The starting design is an antibody Fv, a paired heavy and light variable domain, modelled against the delta subunit of a bacterial 2-oxoglutarate oxidoreductase. Residues are numbered sequentially along each chain, not by an antibody numbering scheme.

Starting design: VH: DVQLVESGGGLVQPGGSLRLSCTVSGITVSDFRMTWVRQAPGKGLEYIGYISTNGFTLYADSVKGRFTISKDTSKNTVYLQMNSLRAEDTAVYYCARDDKYTIGPDLWGQGTLVTVSS VL: DIQMTQSPSTLSASVGDRVTITCQSSQNVSNNNILSWYQQKPGKAPKLLIYWADSLQSGVPSRFSGSGSGTEFTLTISSLQPDDFATYYCAGRYPFPGVTFGQGTKLEIK

Target: MAFGKIKEITGVVTINKSWCKGCGFCVNYCPTDALAMSSEYNAKGYHPPFVKSPDDCRNCDFCQTICPEFAIYVTRKAEQEENENA

Modelled complex:
């Protein structure tokens, strides 16, 4: 209960994998390391990122700002129920 | 308790090399982005760079090409390899843990002094 | 290149005073609010006080507060205590260069 309230500011990352050209900037510059490069290929033959740790996203917009292809963006997670039970 | 302990500082001649260690206890170093910051005597804080949980590194322009950050997860240790040292590299060198909630260094070591002089 | 300028460089104040320190960034910090404040005493490592411009770190007294957005930020100590005489740094996060510190503000006893 108590620790869940500390995580009030979270974001939801959306990735358009087909637009990505695999530069890795979003992964490198993510301050919480919530992203990683995927082993899969998109249709263009690049490795897009994926969200490895969704709860670590802090809605800082680094990834959205740095992406030259506009293939990734962040939206503030709507107010949500905390995990009330173990 | 979480502790970060820097070591390896000392006196070195210009053009020399030195490797600093940051030994971490209480957390697993590979779970956090780890940062180096230095402070020249009587001066302010200067960001040096980081190593991410994915192994990516970034360096300030003042040290790029001369300094390398690495880690050894089996020893729970982060390293700062400093090459081609100059007098202006004289500083106390701190390692710090970047925290995912604060988005920045929240725990710092005590620092280790590097003096570059002939 | 990003510059972070603190003012004043040195501030003299008495116990009980309200103290204000400002930081000005040459560019918007990430999310307009990823800015931290640190306290450093001589011979010691910096200690985090404020993160996300206005969030108080655990264990930091409530007399410390932060405010601001974008390029201009303020640290306030509402009633100065003897333990608060130290040097204060702001630190901004940016996508490209990582972290940029202000040059510091030394808070001295009057």
């Amino acid at each position: 209960m108590a620790f869940g309230k500390i995580k009030e500011i979270t974001g939801v990352v959306t990735i358009n994998k087909s637009w990505c050209k695999g530069c890795g900037f979003c992964v490198n510059y993510c301050p919480t390391d919530a992203l990683a490069m995927s082993s899969e290929y998109n249709a263009k033959g690049y490795h897009p990122p994926f969200v490895k740790s969704p709860d670590d996203c802090r809605n800082c917009d680094f990834c959205q700002t740095i992406c030259p292809e506009f293939a990734i963006y962040v939206t503030r997670k709507a107010e949500q129920e905390e995990n009330e039970n173990a | 308790d979480v502790q970060l302990v820097e070591s390896g500082g000392g006196l070195v001649q210009p053009g020399g090399s030195l490797r600093l260690s940051c030994t971490v206890s209480g957390i697993t170093v590979s779970d956090f982005r780890m940062t180096w910051v230095r402070q020249a005597p009587g001066k302010g804080l200067e960001y040096i760079g980081y190593i991410s949980t994915n192994g990516f590194t970034l360096y300030a322009d003042s040290v790029k090409g001369r300094f390398t950050i690495s880690k050894d997860t089996s020893k729970n240790t982060v390293y700062l390899q400093m090459n081609s040292l100059r007098a202006e590299d004289t500083a106390v060198y701190y390692c710090a843990r970047d925290d995912k909630y604060t988005i920045g260094p929240d725990l710092w070591g005590q620092g280790t002094l590097v003096t570059v002089s002939s | 290149d990003i510059q972070m300028t603190q003012s004043p460089s040195t501030l003299s104040a008495s116990v009980g005073d309200r103290v204000t320190i400002t930081c000005q960034s040459s560019q918007n910090v990430s999310n307009n609010n990823i800015l931290s404040w640190y306290q450093q005493k001589p011979g010691k490592a910096p200690k985090l006080l404020i993160y996300w411009a206005d969030s108080l770190q655990s264990g930091v007294p409530s007399r410390f507060s932060g405010s601001g957005s974008g390029t201009e930020f303020t640290l306030t100590i509402s009633s100065l205590q003897p333990d608060d005489f130290a040097t204060y740094y702001c630190a901004g996060r940016y996508p490209f260069p990582g972290v940029t510190f202000g040059q510091g503000t030394k808070l001295e006893i009057k």

Heavy CDR-H1 and CDR-H2 meet the target's helical V27, N28 and Y29 and the loop that follows, where heavy R33 forms a salt bridge with target D33. In CDR-H3, heavy K100 pairs with target D56, and heavy I103 rests on target P31, T32 and R58. The light chain lies against target R58 and C60 and the helical F62, T65 and I66.

Structures and outcomes here are computational: a prediction, not an assay, decides each verdict. Every step is compared with the reference, the best design so far, and its substitutions are kept only if it ranks better.

Step 1. What does heavy F56Y, in CDR-H2, do?

Prediction: The design ranks about the same. Tyrosine lies against target V27 and N28 just as phenylalanine does. The ring appears to provide the contact, and the added hydroxyl finds no partner on the target.

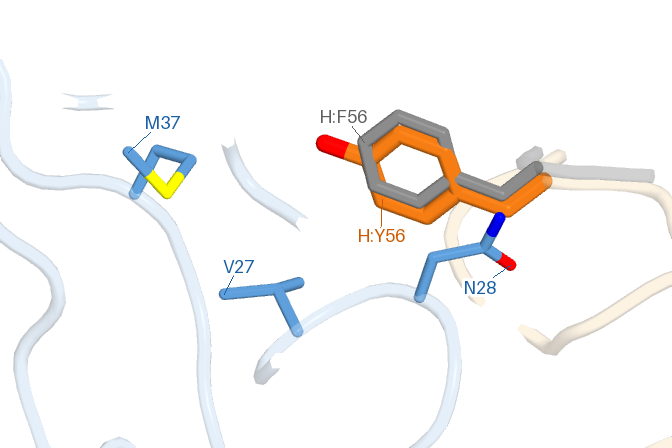
Heavy F56Y beside target V27, N28 and M37, with the old side chain gray, the new one orange and the target's residues blue. Each close-up shows one of several predicted models, with close polar atoms joined by dashes; the text counts only contacts that most of the models share.

Step 2. How does heavy N54I + light S30E fare?

Prediction: The design ranks worse. In the reference, heavy N54 hydrogen-bonds to target K52 and the backbone of target L35, while light S30 touches target F62. Isoleucine's side chain cannot make such bonds, and glutamate would bring charge near an aromatic ring. Either could matter, but the model cannot place this variant reliably, so its contacts are unknown.

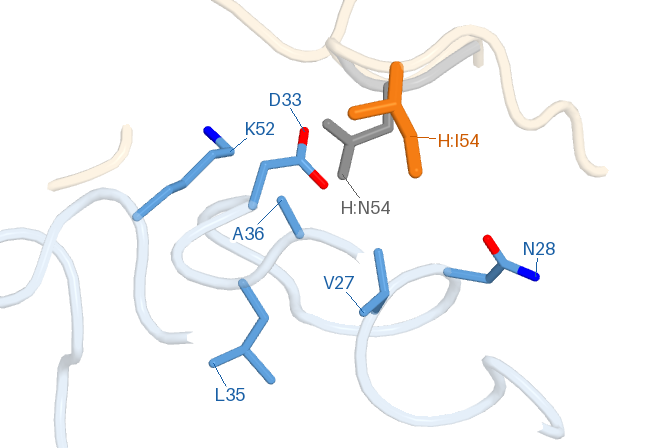
Heavy N54I with target N28, D33, L35 and K52.

Step 3. What follows from light N31K, in CDR-L1?

Prediction: Predicted affinity increases greatly, and this becomes the reference. Asparagine rests on target C60, whereas the longer lysine reaches target N59 and D61 and hydrogen-bonds to N59. Its neighbour, light N32, gains a hydrogen bond to the backbone of target R58. A positive side chain near acidic D61 plausibly helps settle the two loops together.

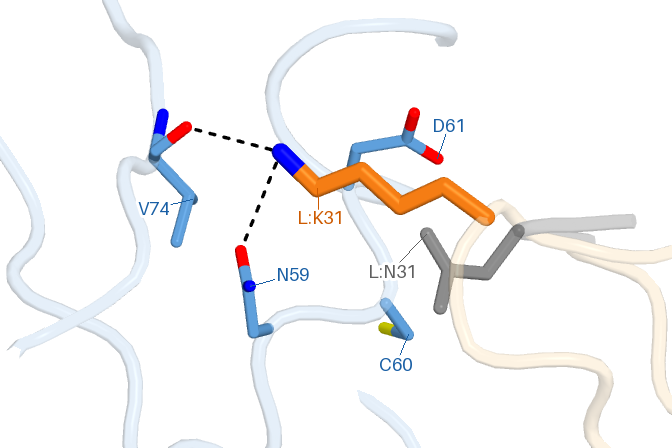
Light N31K with target N59, C60 and D61.

Step 4. What happens with heavy Y101S, in CDR-H3?

Prediction: The modelled interaction is essentially unchanged. Tyrosine only grazes target R58 in this reference, and serine does likewise. Removing the ring costs little, presumably because it contributes little.

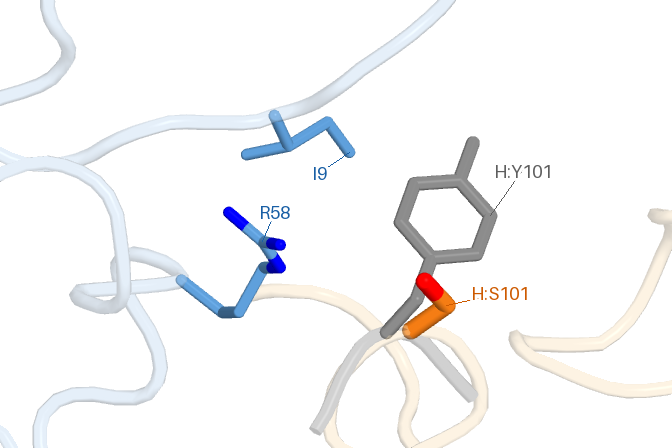
Heavy Y101S near target I9 and R58.

Step 5. And heavy Y101F?

Prediction: This ranks level with the reference. Phenylalanine settles against target I6 in place of tyrosine's faint contact with target R58. The hydrophobic pairing brings no clear benefit, suggesting a tolerant position.

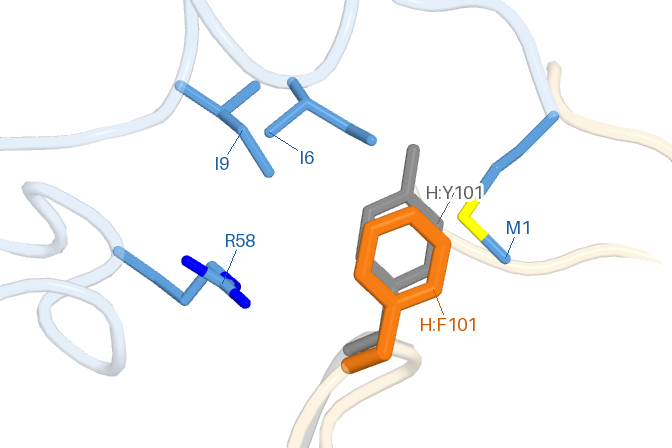
Heavy Y101F with target I6, I9 and R58.

Step 6. Where does heavy F56L + heavy L58Y leave the design?

Prediction: It comes out neither ahead nor behind. Heavy L56 covers target V27 and N28, so an aliphatic side chain can fill the ring's place. Heavy Y58 loses leucine's contact with target Y29, while light P97 picks up that residue. Losses and gains may offset each other.

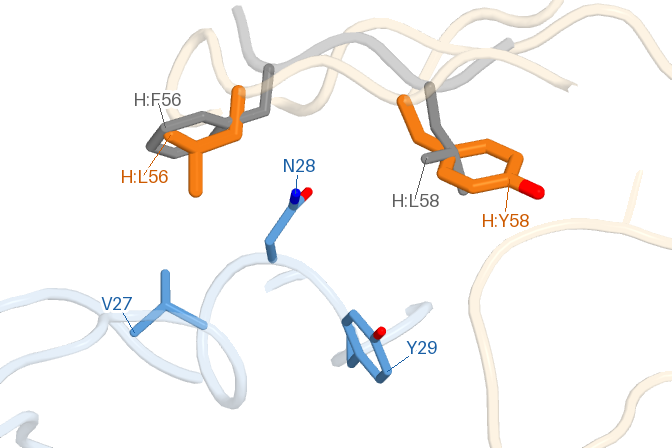
Heavy F56L + heavy L58Y with target V27, N28 and Y29.

Step 7. What is the effect of heavy T53P + light P95I?

Prediction: The modelled interaction gets stronger, and both substitutions enter the reference. Light P95, in CDR-L3, touches target F62, while isoleucine spans target Y29, F62 and T65, a largely nonpolar surface suited to a branched hydrocarbon. Heavy P53 stays against target D33 but gives up threonine's hydrogen bonds to it. Elsewhere, light W52 and D54 pick up target K7. The wider packing is a plausible source of the gain, though neither substitution is tested alone.

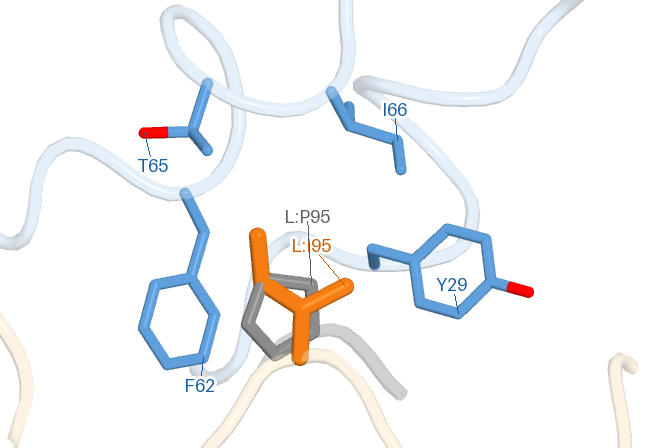
Light P95I with target Y29, F62, T65 and I66.

Step 8. How does light W52I + light S55M, both in CDR-L2, compare?

Prediction: Predicted affinity holds about steady. Tryptophan's contacts with target K7 and R58 give way to isoleucine's with target I9. Methionine reaches target K5, where serine only brushes K7, and the salt bridge from light D54 moves from K7 to K5. This edge of the interface seems able to swap partners at little cost.

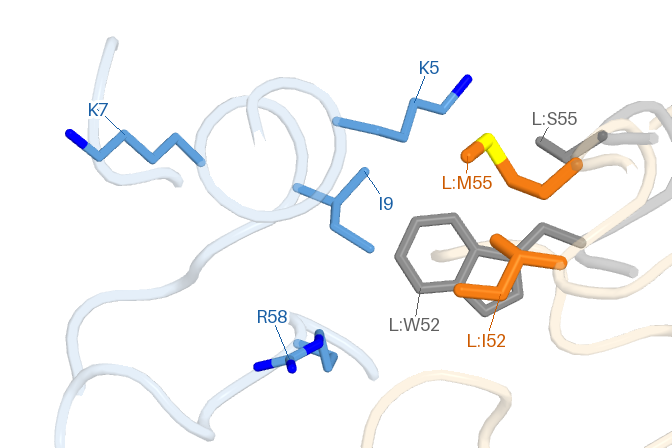
Light W52I + light S55M with target K5, K7, I9 and R58.

Step 9. What about heavy L58N + light S55N?

Prediction: The ranking hardly moves. Heavy position 58 just skims target Y29 with either side chain, and light N55 has no consistent partner. Light W52 and D54 both lose target K7, which suggests that those contacts carry little weight.

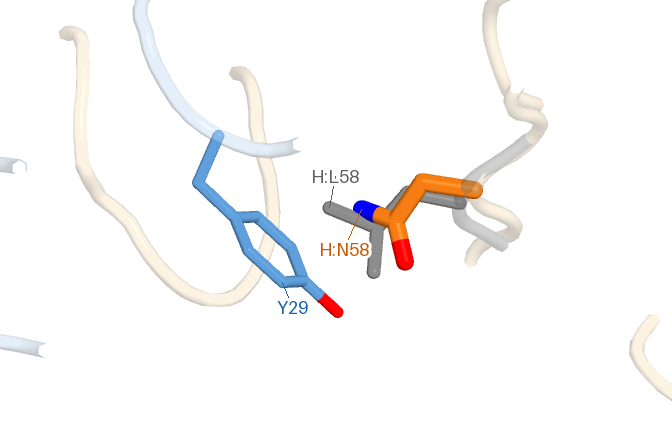
Heavy L58N beside target Y29.

Step 10. What does light F96V, in CDR-L3, do?

Prediction: By the model, the design is about as likely to bind as before. Phenylalanine lies against target Y29 and I66, while the smaller valine scarcely reaches Y29. Heavy L58 gains contact with Y29 and may compensate, but the contacts do not clearly explain why losing the ring is tolerated.

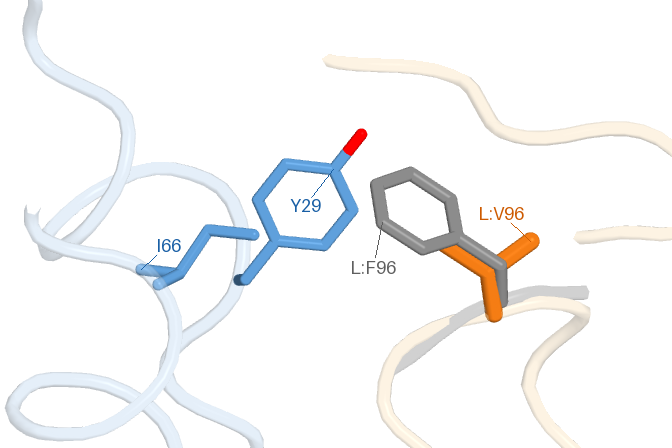
Light F96V with target Y29 and I66.

Step 11. How does heavy F56I + light N32R fare?

Prediction: It comes out behind. Light N32 hydrogen-bonds to the backbone of target R58 and N59, whereas arginine merely rests on target N59 and C60. The salt bridge that light K31 makes with target D61 in the reference also disappears. Heavy I56 keeps target N28 but loses the ring's contact with Y29. Either substitution could account for the decline.

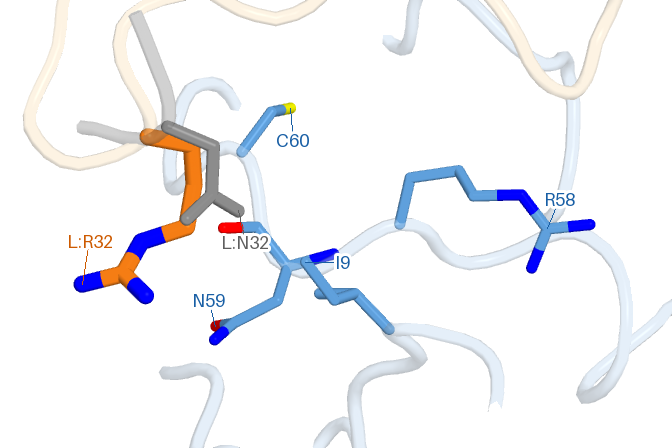
Light N32R with target R58, N59 and C60.

Step 12. What follows from heavy F56Q + light K31D?

Prediction: Predicted affinity decreases sharply. Lysine's hydrogen bond to target N59 and salt bridge with target D61 are gone, and aspartate puts a negative charge close to D61. Repulsion is a likely contributor, in keeping with step 3. Heavy Q56 also loses target Y29 while retaining N28, so it may share the cost.

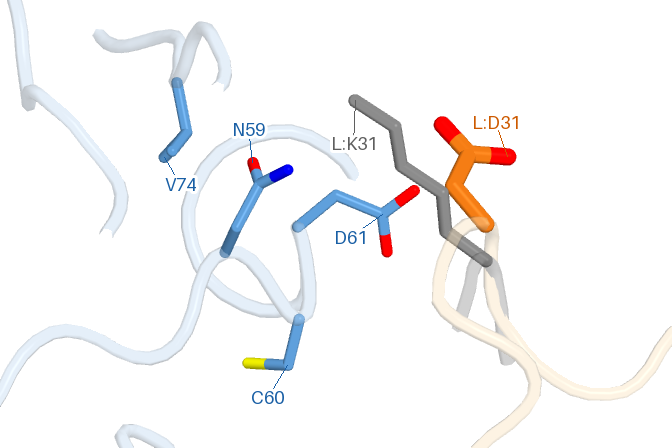
Light K31D with target N59, C60 and D61.

Step 13. What happens with light K31R + light D54Y?

Prediction: The modelled interaction gets weaker. Arginine preserves the salt bridge with target D61 and hydrogen-bonds to the backbone of target N59, but light N32 loses its own backbone bonds to that loop. Light Y54 forfeits the salt bridge with target K7. Since that bridge vanishes harmlessly in step 9, the bulkier arginine disturbing its neighbour is a reasonable, though unproven, explanation.

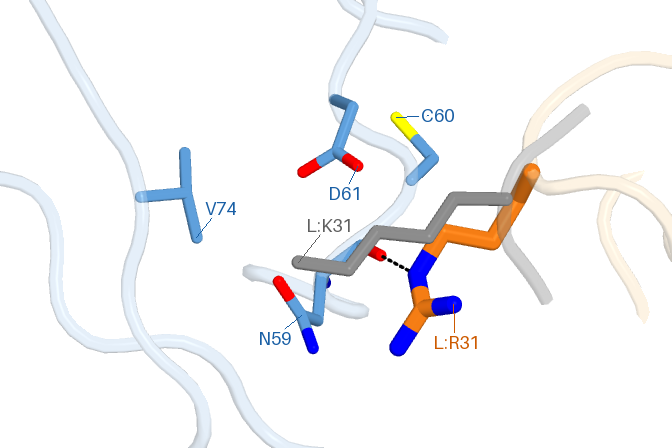
Light K31R with target N59, C60 and D61.

Step 14. What does light S55N do by itself?

Prediction: There is no appreciable change in rank. Serine's slight contact with target K7 becomes an equally slight one with target I6. As in steps 8 and 9, the position appears peripheral.

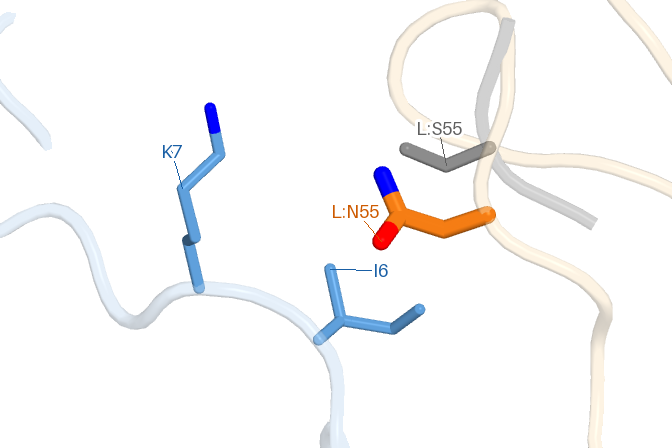
Light S55N near target I6 and K7.

Step 15. Where does light K31N + light Y94F leave the design?

Prediction: It is less likely to bind, by the model. Restoring the original asparagine trades lysine's bonds with target N59 and D61 for simple contact with C60, and light N32 again loses its backbone bonds. Light position 94 hardly reaches target F62 with either ring. Together with step 3, this points to the missing lysine as the probable cause.

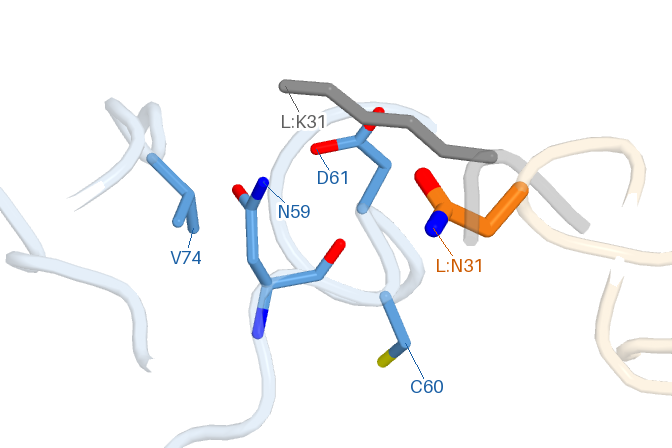
Light K31N with target N59, C60 and D61.

Step 16. What is the effect of heavy F56D?

Prediction: The design ranks worse. Aspartate still touches target N28 but no longer reaches Y29. A short, charged side chain is costly to shield from water and covers less surface than a ring. That reading fits the tolerance of tyrosine and leucine here in earlier steps.

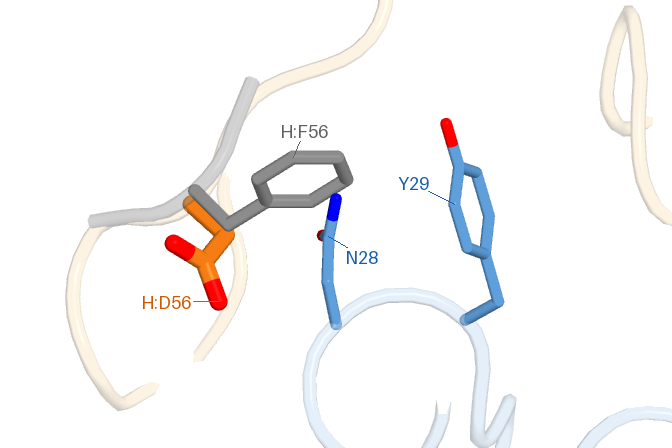
Heavy F56D with target N28 and Y29.

Step 17. How does light N32F compare?

Prediction: It falls far behind. Phenylalanine lies against target I9 and C60 but has no amide to hydrogen-bond with the backbone of target R58 and N59. Contacts farther away go too, including light F96 with target I66. New hydrophobic contact seems a poor exchange for a small polar anchor, and the ring's bulk may shift the whole fit.

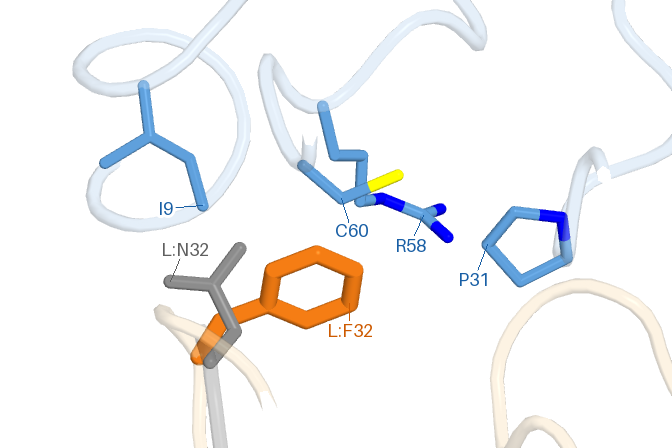
Light N32F with target I9, P31, R58 and C60, the old binder laid onto the new pose.

Step 18. What follows from heavy S52N + light R93L?

Prediction: Predicted affinity increases, and the pair joins the reference. Heavy S52 only brushes target D33, while asparagine hydrogen-bonds to the backbone of target N28. Light L93 keeps arginine's contact with target F62 and adds target P31, placing an uncharged side chain against nonpolar rings. Heavy N54 gains a hydrogen bond to N28, while heavy R33 loses its bond to that residue's backbone and its salt bridge with D33. Either substitution, or both, may supply the gain.

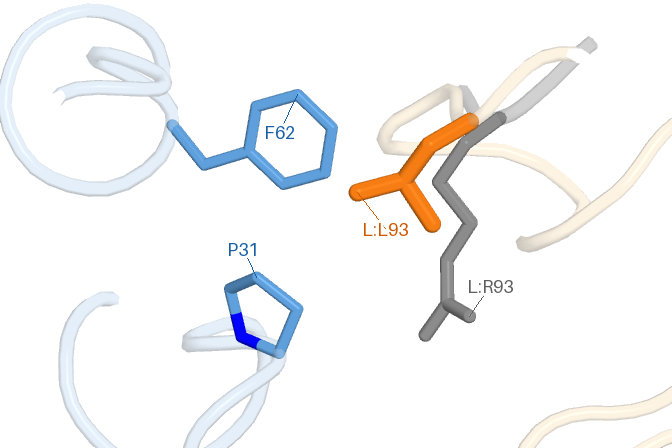
Light R93L with target P31 and F62.

The best design overall carries heavy S52N + heavy T53P + light N31K + light R93L + light P95I. It ranks far better than the start, and its interface is predicted with confidence.

Final design: VH: DVQLVESGGGLVQPGGSLRLSCTVSGITVSDFRMTWVRQAPGKGLEYIGYINPNGFTLYADSVKGRFTISKDTSKNTVYLQMNSLRAEDTAVYYCARDDKYTIGPDLWGQGTLVTVSS VL: DIQMTQSPSTLSASVGDRVTITCQSSQNVSKNNILSWYQQKPGKAPKLLIYWADSLQSGVPSRFSGSGSGTEFTLTISSLQPDDFATYYCAGLYIFPGVTFGQGTKLEIK

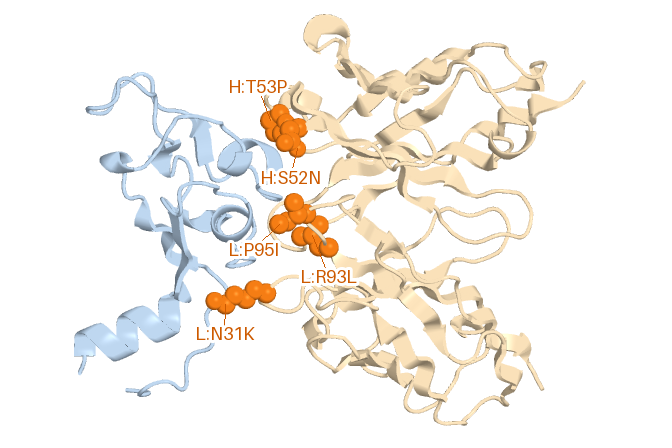
The whole final complex, with the target pale blue, the binder pale orange and the side chains that differ from the start as orange spheres.

The predictions speak most clearly about the target's loop from R58 to D61. They favor lysine at light 31, beside acidic D61, although the final model shows close contact there without a salt bridge. They also favor the small amide of light N32, which bonds to the loop's backbone. Phenylalanine at light 32 is best avoided. Designs with aspartate at light 31 or arginine at either position also rank worse, though each carries a second substitution.

Over target Y29, P31, F62 and T65, the predictions favor aliphatic side chains at light 93 and 95. Near target N28 and D33, they favor asparagine at heavy 52 and proline at heavy 53. All of these arrive in pairs, so their separate contributions are uncertain. Heavy 56 appears to want a sizeable, mostly hydrophobic side chain against target N28 and Y29, and aspartate there is disfavored.

Heavy K100 at target D56 and heavy I103 on target P31, T32 and R58 are present in both the starting and final interfaces, but their importance is untested. The most room for variation, by the model, lies at heavy 58 and 101 and light 52, 55 and 96.